# Mutations in a minibinder against an IrrE N-terminal-like domain

The starting design was an 88-residue minibinder that laid its β-sheet across a helix of the target, an IrrE N-terminal-like domain-containing protein from Gammaproteobacteria. All structures here were computed, and every statement about binding rests on a predicted assessment of the interface, with nothing measured.

Target sequence: MEMATFSALLSWAVLLSGYAEPQGPPELEYKPHTFFVSEACGGDECEAIGWYNDAHVVYLDERMRGDNRSDTRSLVVHELVHYLQHLSGKYDSLSCADQIAREREAYAIQRIYMAEAHGQPQFQQMRPPLCDADYEGVSGP

Starting binder sequence: GYWWVASFNVKGVDLSLEVEYDEDEDVYKLTAVFYMKNGKEELEEVGEVTDEDIEELVEFLSEQDKEDIASKTYDEMIALIKDFLESR

The predicted pose of the binder on its target:
């Protein structure tokens, strides 16, 4: 993904979220799928291909190099919302309710981006996070 | 428990249909969460639902034309959902 594109996607994320414009974008790095399994999904197999970590880096699966499709752009918007959320401190609490709200916001903005920037309205069925179970699976890409 | 039933675009906003189990009353409560541009959220409690209501609602919505759904206003979409749940 070209840096001009990445910067434009950050501008979309700022516009749609209402978060303050940051001083600059996070870093963008490409990683093999095994990185996402180990670092984002806790060692369990998962289909994650994008992830924002608290070190101000957006990771993309290396298979996405040169991919400019709307789906890939929307994934980057989702992760850039996490960057803005992190800078804002809004979801610094690790409570289950806050993590649900954090993901709800990122997905909502991603869907609005698809509709507004690409004219592609979405319909998604997603598994809910478990807030009061023994599972640690509320975090996700 | 708590979970996301379905999420999709409506006119100018985003809608997430979510349910929460109310242990005190032993019912599911269906909520519509609307996310507007500029970061504003609004919530509307749609009503009490069964597991069967949820399954039928998801099937109904998944069969709709996405462009038609995306053209509806907030009020039109809530009315459609309520009418479906009452008419079954």
């Amino acid at each position: 993904m070209e840096m001009a594109t990445f910067s434009a996607l950050l501008s979309w994320a700022v516009l749609l979220s209402g978060y303050a414009e940051p001083q600059g974008p996070p870093e963008l790095e490409y990683k093999p799928h095994t990185f996402f399994v180990s670092e984002a999904c806790g060692g369990d197999e998962c289909e994650a291909i994008g992830w924002y970590n608290d070190a101000h880096v957006v990771y993309l699966d290396e298979r996405m190099r040169g991919d400019n499709r709307s789906d890939t752009r929307s994934l980057v918007v989702h992760e850039l919302v996490h960057y803005l959320q992190h800078l804002s401190g809004k979801y610094d609490s690790l409570s289950c309710a806050d993590q649900i709200a954090r993901e709800r916001e990122a997905y909502a903005i991603q869907r609005i981006y698809m509709a507004e920037a690409h004219g592609q309205p979405q319909f998604q069925q997603m598994r809910p996070p478990l807030c009061d179970a023994d599972y640690e699976g509320v975090s996700g890409p | 428990g708590y979970w996301w039933v379905a999420s999709f675009n409506v006119k100018g906003v985003d809608l997430s249909l979510e349910v929460e189990y109310d242990e005190d009353e032993d019912v599911y409560k269906l909520t519509a969460v609307f996310y507007m541009k500029n970061g504003k959220e609004e919530l509307e409690e749609v009503g009490e639902v069964t597991d069967e209501d949820i399954e039928e609602l998801v099937e109904f919505l998944s069969e709709q034309d996405k462009e038609d759904i995306a053209s509806k206003t907030y009020d039109e979409m809530i009315a459609l959902i309520k009418d479906f749940l009452e008419s079954r």

The binder's first strand paired with a target strand, with backbone hydrogen bonds from binder S7 and N9 to target Q124 and Q122. Binder W4 and Y35 lay against the target helix, while binder D14 and E18 formed salt bridges with its R111 and R104. Binder A6, F8, L61, S62 and K66 surrounded target F123. All mutations below were in the binder, and the starting design served as the first running best.

## V to T at position 5, S to L at 7, L to Q at 61

This triple mutant ranked far worse than the running best. Binder V5 had grazed target Q125, S7 had rested on target R111, and L61 had covered target F123. No reliable complex emerged. Crowding by leucine or a polar glutamine beside the phenyl ring might have contributed, but the mutations were not separated.

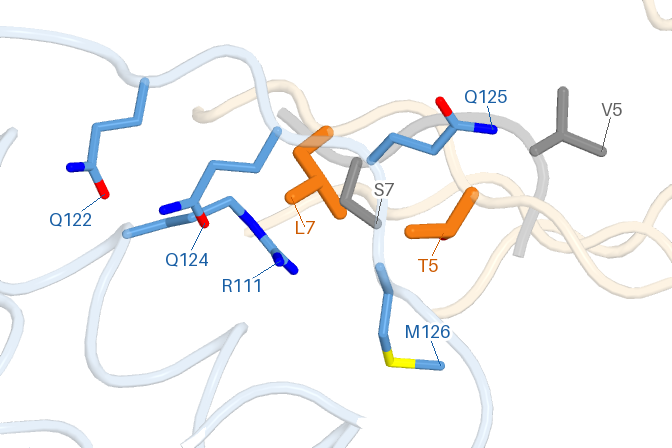
S to L at position 7 and V to T at 5 near target R111, Q124 and Q125, with old side chains gray, new ones orange and target residues blue. Only one of the repeated predictions is pictured each time, with dashes for its possible hydrogen bonds; the description keeps to bonds found in a majority of the models.

## V to I at position 5

Isoleucine at position 5 left the ranking about level. Where valine had only brushed target Q125, isoleucine made a backbone hydrogen bond with target M126. The added strand pairing brought no clear predicted benefit, and valine stayed.

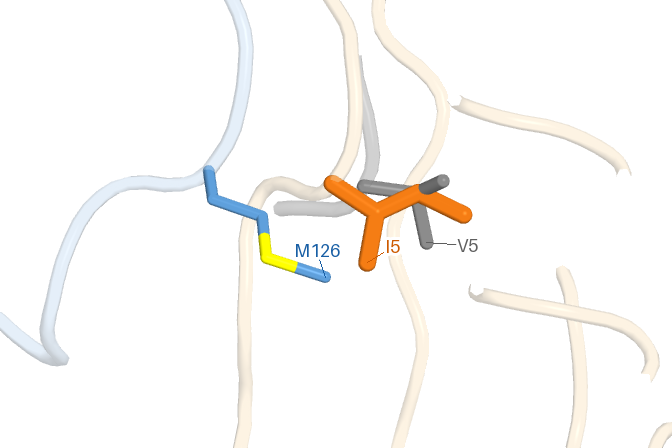
V to I at position 5, beside target M126.

## F to Y at position 8, Y to V at 35, K to E at 37

With these mutations the design was far less likely to bind, by the model. Binder F8 had touched target F123, Y35 had hydrogen-bonded to target E105 while covering A108 and I109, and K37 had paired with target E116. The mutant could not be placed with confidence. Valine lacks tyrosine's reach and hydroxyl, and glutamate could repel E116, so several causes were plausible.

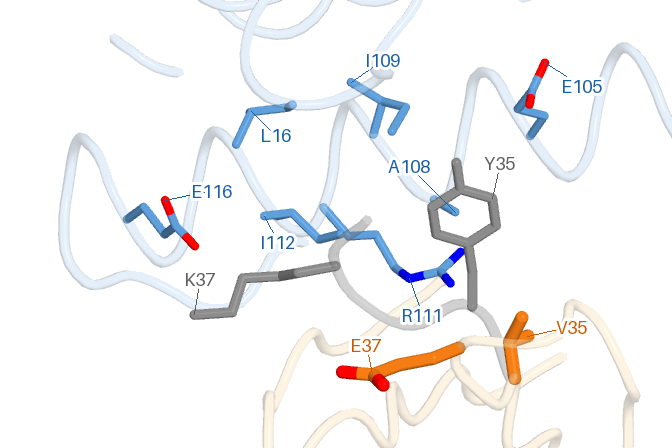
Y to V at position 35 and K to E at 37, with target E105, A108, I109 and E116.

## A to V at position 6

Valine alone at position 6 came out far behind in the prediction. The alanine, in the first strand, had sat against target F123, and the mutant had no dependable docked structure. A branched side chain may have fitted poorly among the neighbours it had in this design.

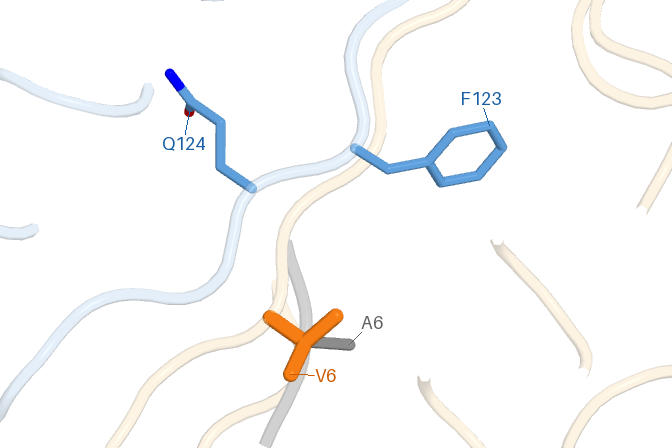
A to V at position 6, next to target F123 and Q124.

## W to Y at position 3, Y to V at 35, L to F at 85

This combination ranked far below the running best. Binder W3 had leaned on target P128, whereas L85, in the third helix, had no consistent target contact. The mutant's placement was uncertain. Removing the Y35 ring from the target helix was again a suspect, although that mutation was never tried alone.

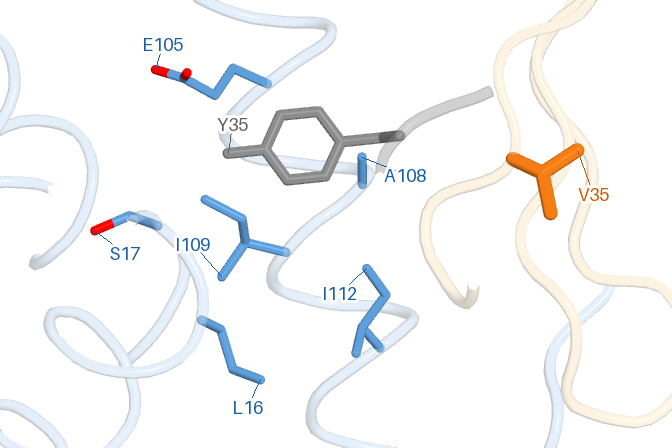
Y to V at position 35, overlaid on the earlier design's pose, near target E105, A108 and I109.

## V to A at position 5, L to Q at 61, E to L at 67

The prediction put this mutant far behind. It yielded no trustworthy pose to compare with the old contacts, of binder L61 with target F123 and binder E67 with target P121. Glutamine may have made a poorer partner for F123, and alanine favors strands less than valine does, but neither explanation was isolated.

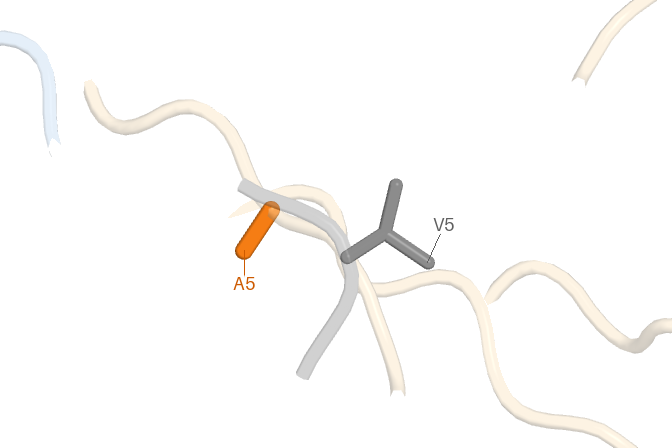
V to A at position 5, overlaid on the earlier design's pose, with no target residue near enough to draw.

## E to K at position 41

Lysine at position 41 made binding far less likely, by the model. The glutamate, in the fourth strand, had only skimmed target R104, yet the mutant found no convincing placement. Repulsion between lysine and that arginine was a reasonable inference, since charges act beyond direct contact.

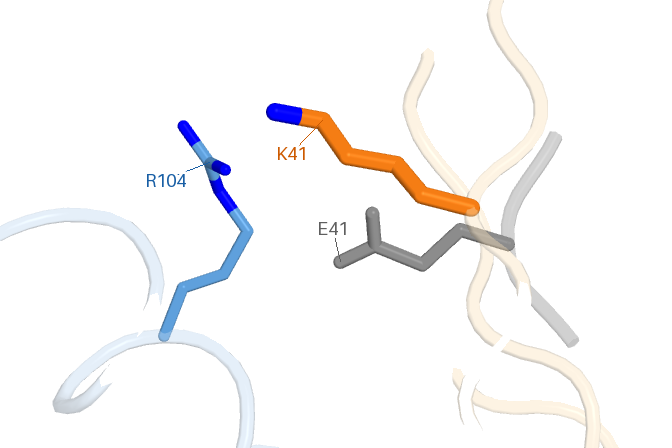
E to K at position 41, overlaid on the earlier design's pose, near target R104.

## Y to W at position 2

The tryptophan mutant ranked worse. Tyrosine, at the start of the first strand, had touched target I100 and hydrogen-bonded to target R104. Tryptophan lay against both but made no such bond. The lost bond or the bulkier ring may have been the cost.

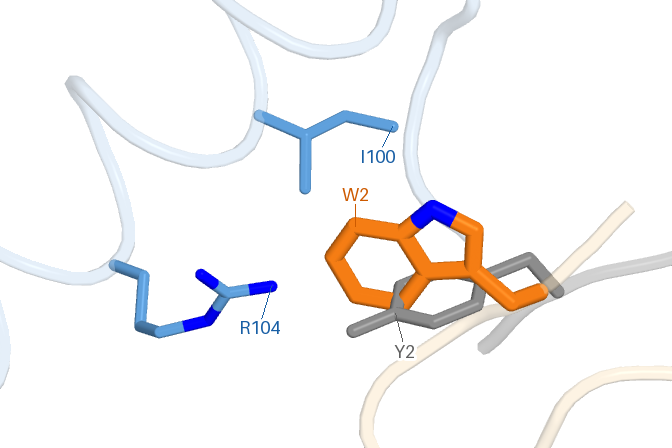
Y to W at position 2, with target I100 and R104.

## A to V at position 6, S to T at 16, K to L at 66

Together these mutations came out ahead in the prediction, and the mutant became the running best. Binder V6 reached target Q125 as well as F123. In the second strand, T16 hydrogen-bonded to target R111, where serine had made no lasting contact. In the second helix, L66 met target P121, whereas lysine had met F123.

Elsewhere, binder W3 gained contact with target R127, while binder Y2 lost its bond to R104 and binder V58 left Q125. Since valine at position 6 had fared badly alone, its effect apparently depended on one or both accompanying mutations.

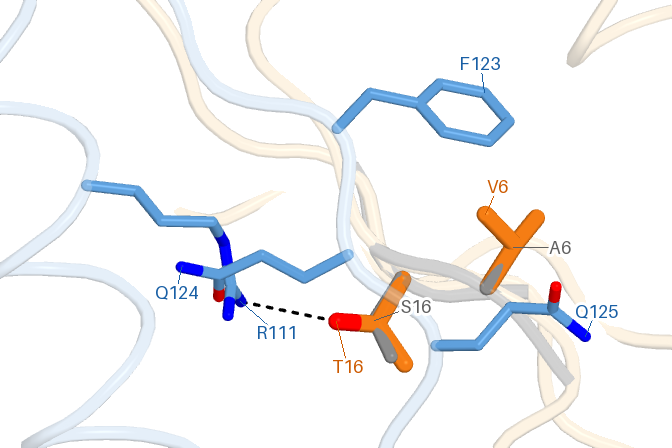
A to V at position 6 and S to T at 16, with target R111, F123, Q124 and Q125.

## F to Q at position 8, E to D at 18, A to G at 70

Against the new running best, this mutant ranked far worse. Binder Q8 gave up the contact with target F123, and G70 lost alanine's contact with target P121, although D18 kept the salt bridge to target R104. The backbone bond from binder S7 to target Q124 also disappeared, while binder G39 gained one to target L16. Thinner nonpolar packing may have loosened the strand pairing.

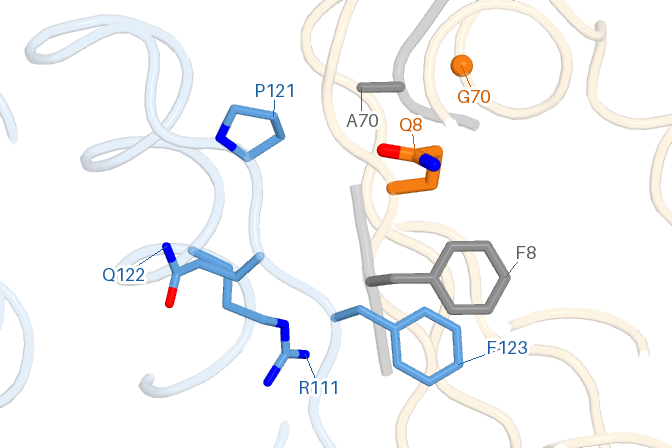
F to Q at position 8 and A to G at 70, near target P121, Q122 and F123.

## D to E at position 14

Glutamate at position 14 fell far behind in the prediction. The aspartate had nestled against target A108, R111 and I112, forming a salt bridge with the arginine. No credible complex was obtained for the mutant. Because the charge was unchanged, the extra methylene probably did not suit this snug site.

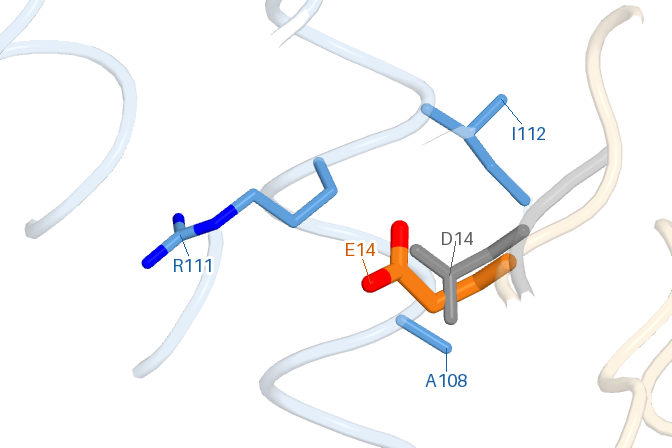
D to E at position 14, among target A108, R111 and I112.

## F to Q at position 8, N to W at 9, E to W at 67

By the model, this mutant was less likely to bind. Binder Q8 took over the hydrogen bonds that N9 had made to the backbone of target R111 and Q122, and W9 had no stable target contact, suggesting that the strand had slipped by a residue. Binder W67 touched target G119 as well as P121, but the F8 contact with target F123 and the S7 bond to target Q124 were gone.

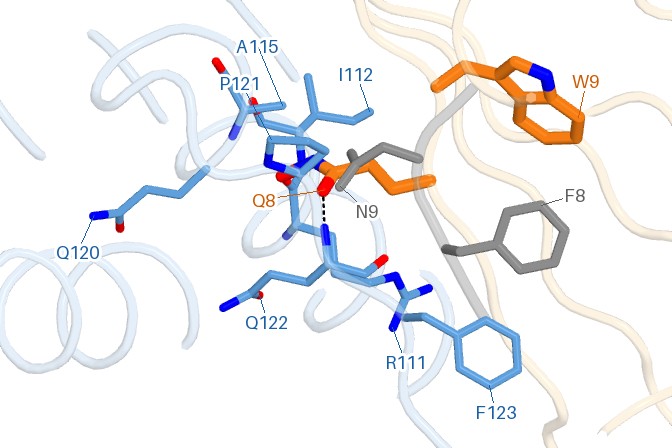
N to W at position 9 and F to Q at 8, with target R111, P121, Q122 and F123.

## V to G at position 13

Glycine at position 13 ranked better and was carried into the running best. The contacts did not explain why. This loop residue only grazed target I112 before and after, while binder D14 lost its packing against target R111 and binder G39 lost its backbone bond to target S17. Glycine's backbone freedom may have eased strain in the turn.

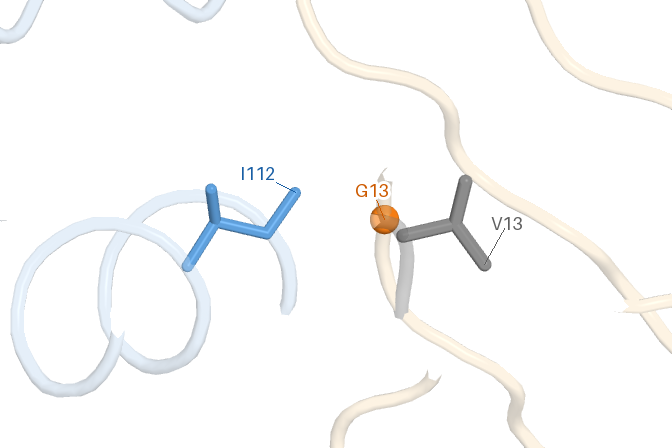
V to G at position 13, beside target I112.

## K to I at position 37

The isoleucine mutant came out about even with the running best and was not kept. This loop position lost its salt bridge to target E116, still touched I112 and E116, and added target L16. Nonpolar contact may have offset the missing charge pair, or that pair may have mattered little.

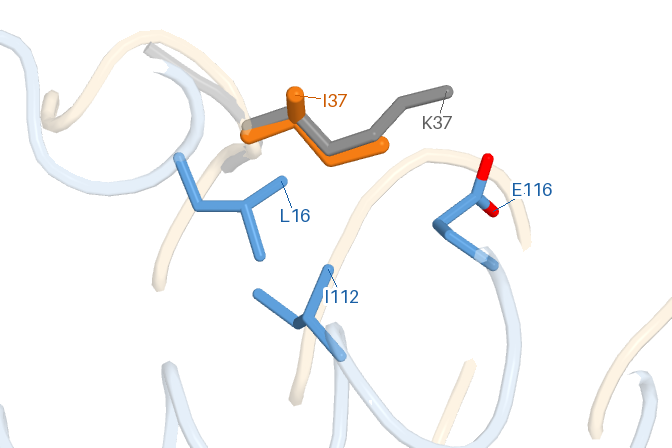
K to I at position 37, with target L16, I112 and E116.

## Y to N at position 2, V to I at 5, N to S at 38

These mutations left the ranking essentially unchanged, and none was carried forward. Binder N2 lost tyrosine's contacts with target I100 and R104 and only brushed P128. Positions 5 and 38 remained marginal, and binder T16 gained contact with target R104. In this setting, the tyrosine's ring and hydrogen bond appeared dispensable.

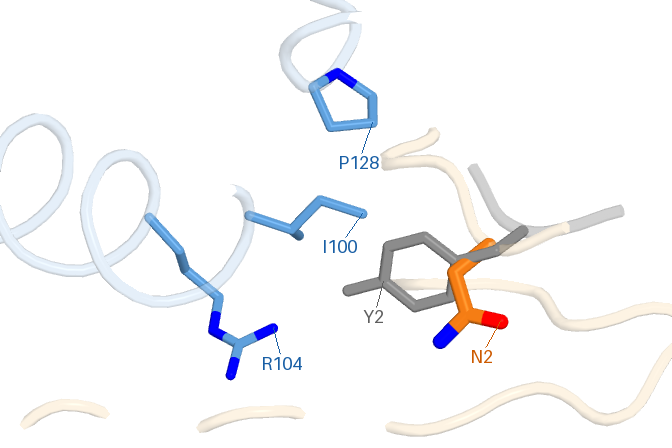
Y to N at position 2, near target I100, R104 and P128.

## L to Y at position 61

With tyrosine at position 61, the design was about as likely to bind, by the model, so leucine stayed. Both residues reached target F123 from the first helix. Binder D14 and L66 gained packing with target R111 and P121, while losses included the bond from binder Y35 to target E105. The site seemed to accept either large, mostly nonpolar side chain.

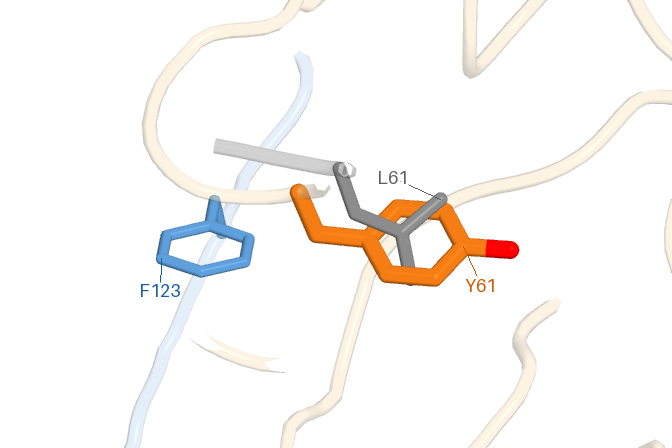
L to Y at position 61, against target F123.

## The overall best design

The best design ranked far better than the start. It carried A to V at position 6, V to G at 13, S to T at 16 and K to L at 66, and its interface was predicted with confidence.

Final sequence: GYWWVVSFNVKGGDLTLEVEYDEDEDVYKLTAVFYMKNGKEELEEVGEVTDEDIEELVEFLSEQDLEDIASKTYDEMIALIKDFLESR

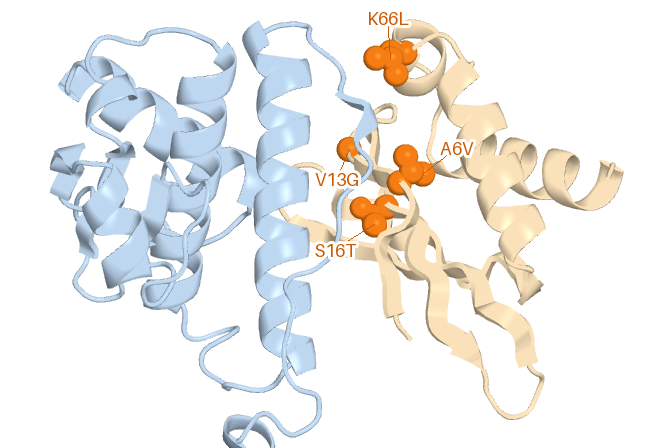
The whole final complex, with the target pale blue, the binder pale orange and side chains that differ from the start as orange spheres.

## What the predictions favored

The predictions favored a binder strand paired in register with target Q122 and Q124 through S7 and N9. Beside it, they favored mostly nonpolar cover for target F123 and P121, from binder V6, F8, L61, L66 and A70. Tyrosine was tolerated at position 61, whereas valine at 6 came out ahead only alongside T16 and L66.

Along the target helix, the favored binder offered R111 a short aspartate at position 14 and a threonine at 16, with glycine in the adjoining loop at 13. Binder E18 and E41 formed salt bridges with target R104. The aromatic W4 and Y35 supplied broad packing, though W4 was never mutated. Positions 5 and 37 accepted isoleucine.

The clearest things to avoid were a longer acid at position 14, lysine at 41 and, less severely, tryptophan at 2. Glutamine at 8 or 61 and valine at 35 also appeared only in mutants that ranked worse, but always with other mutations.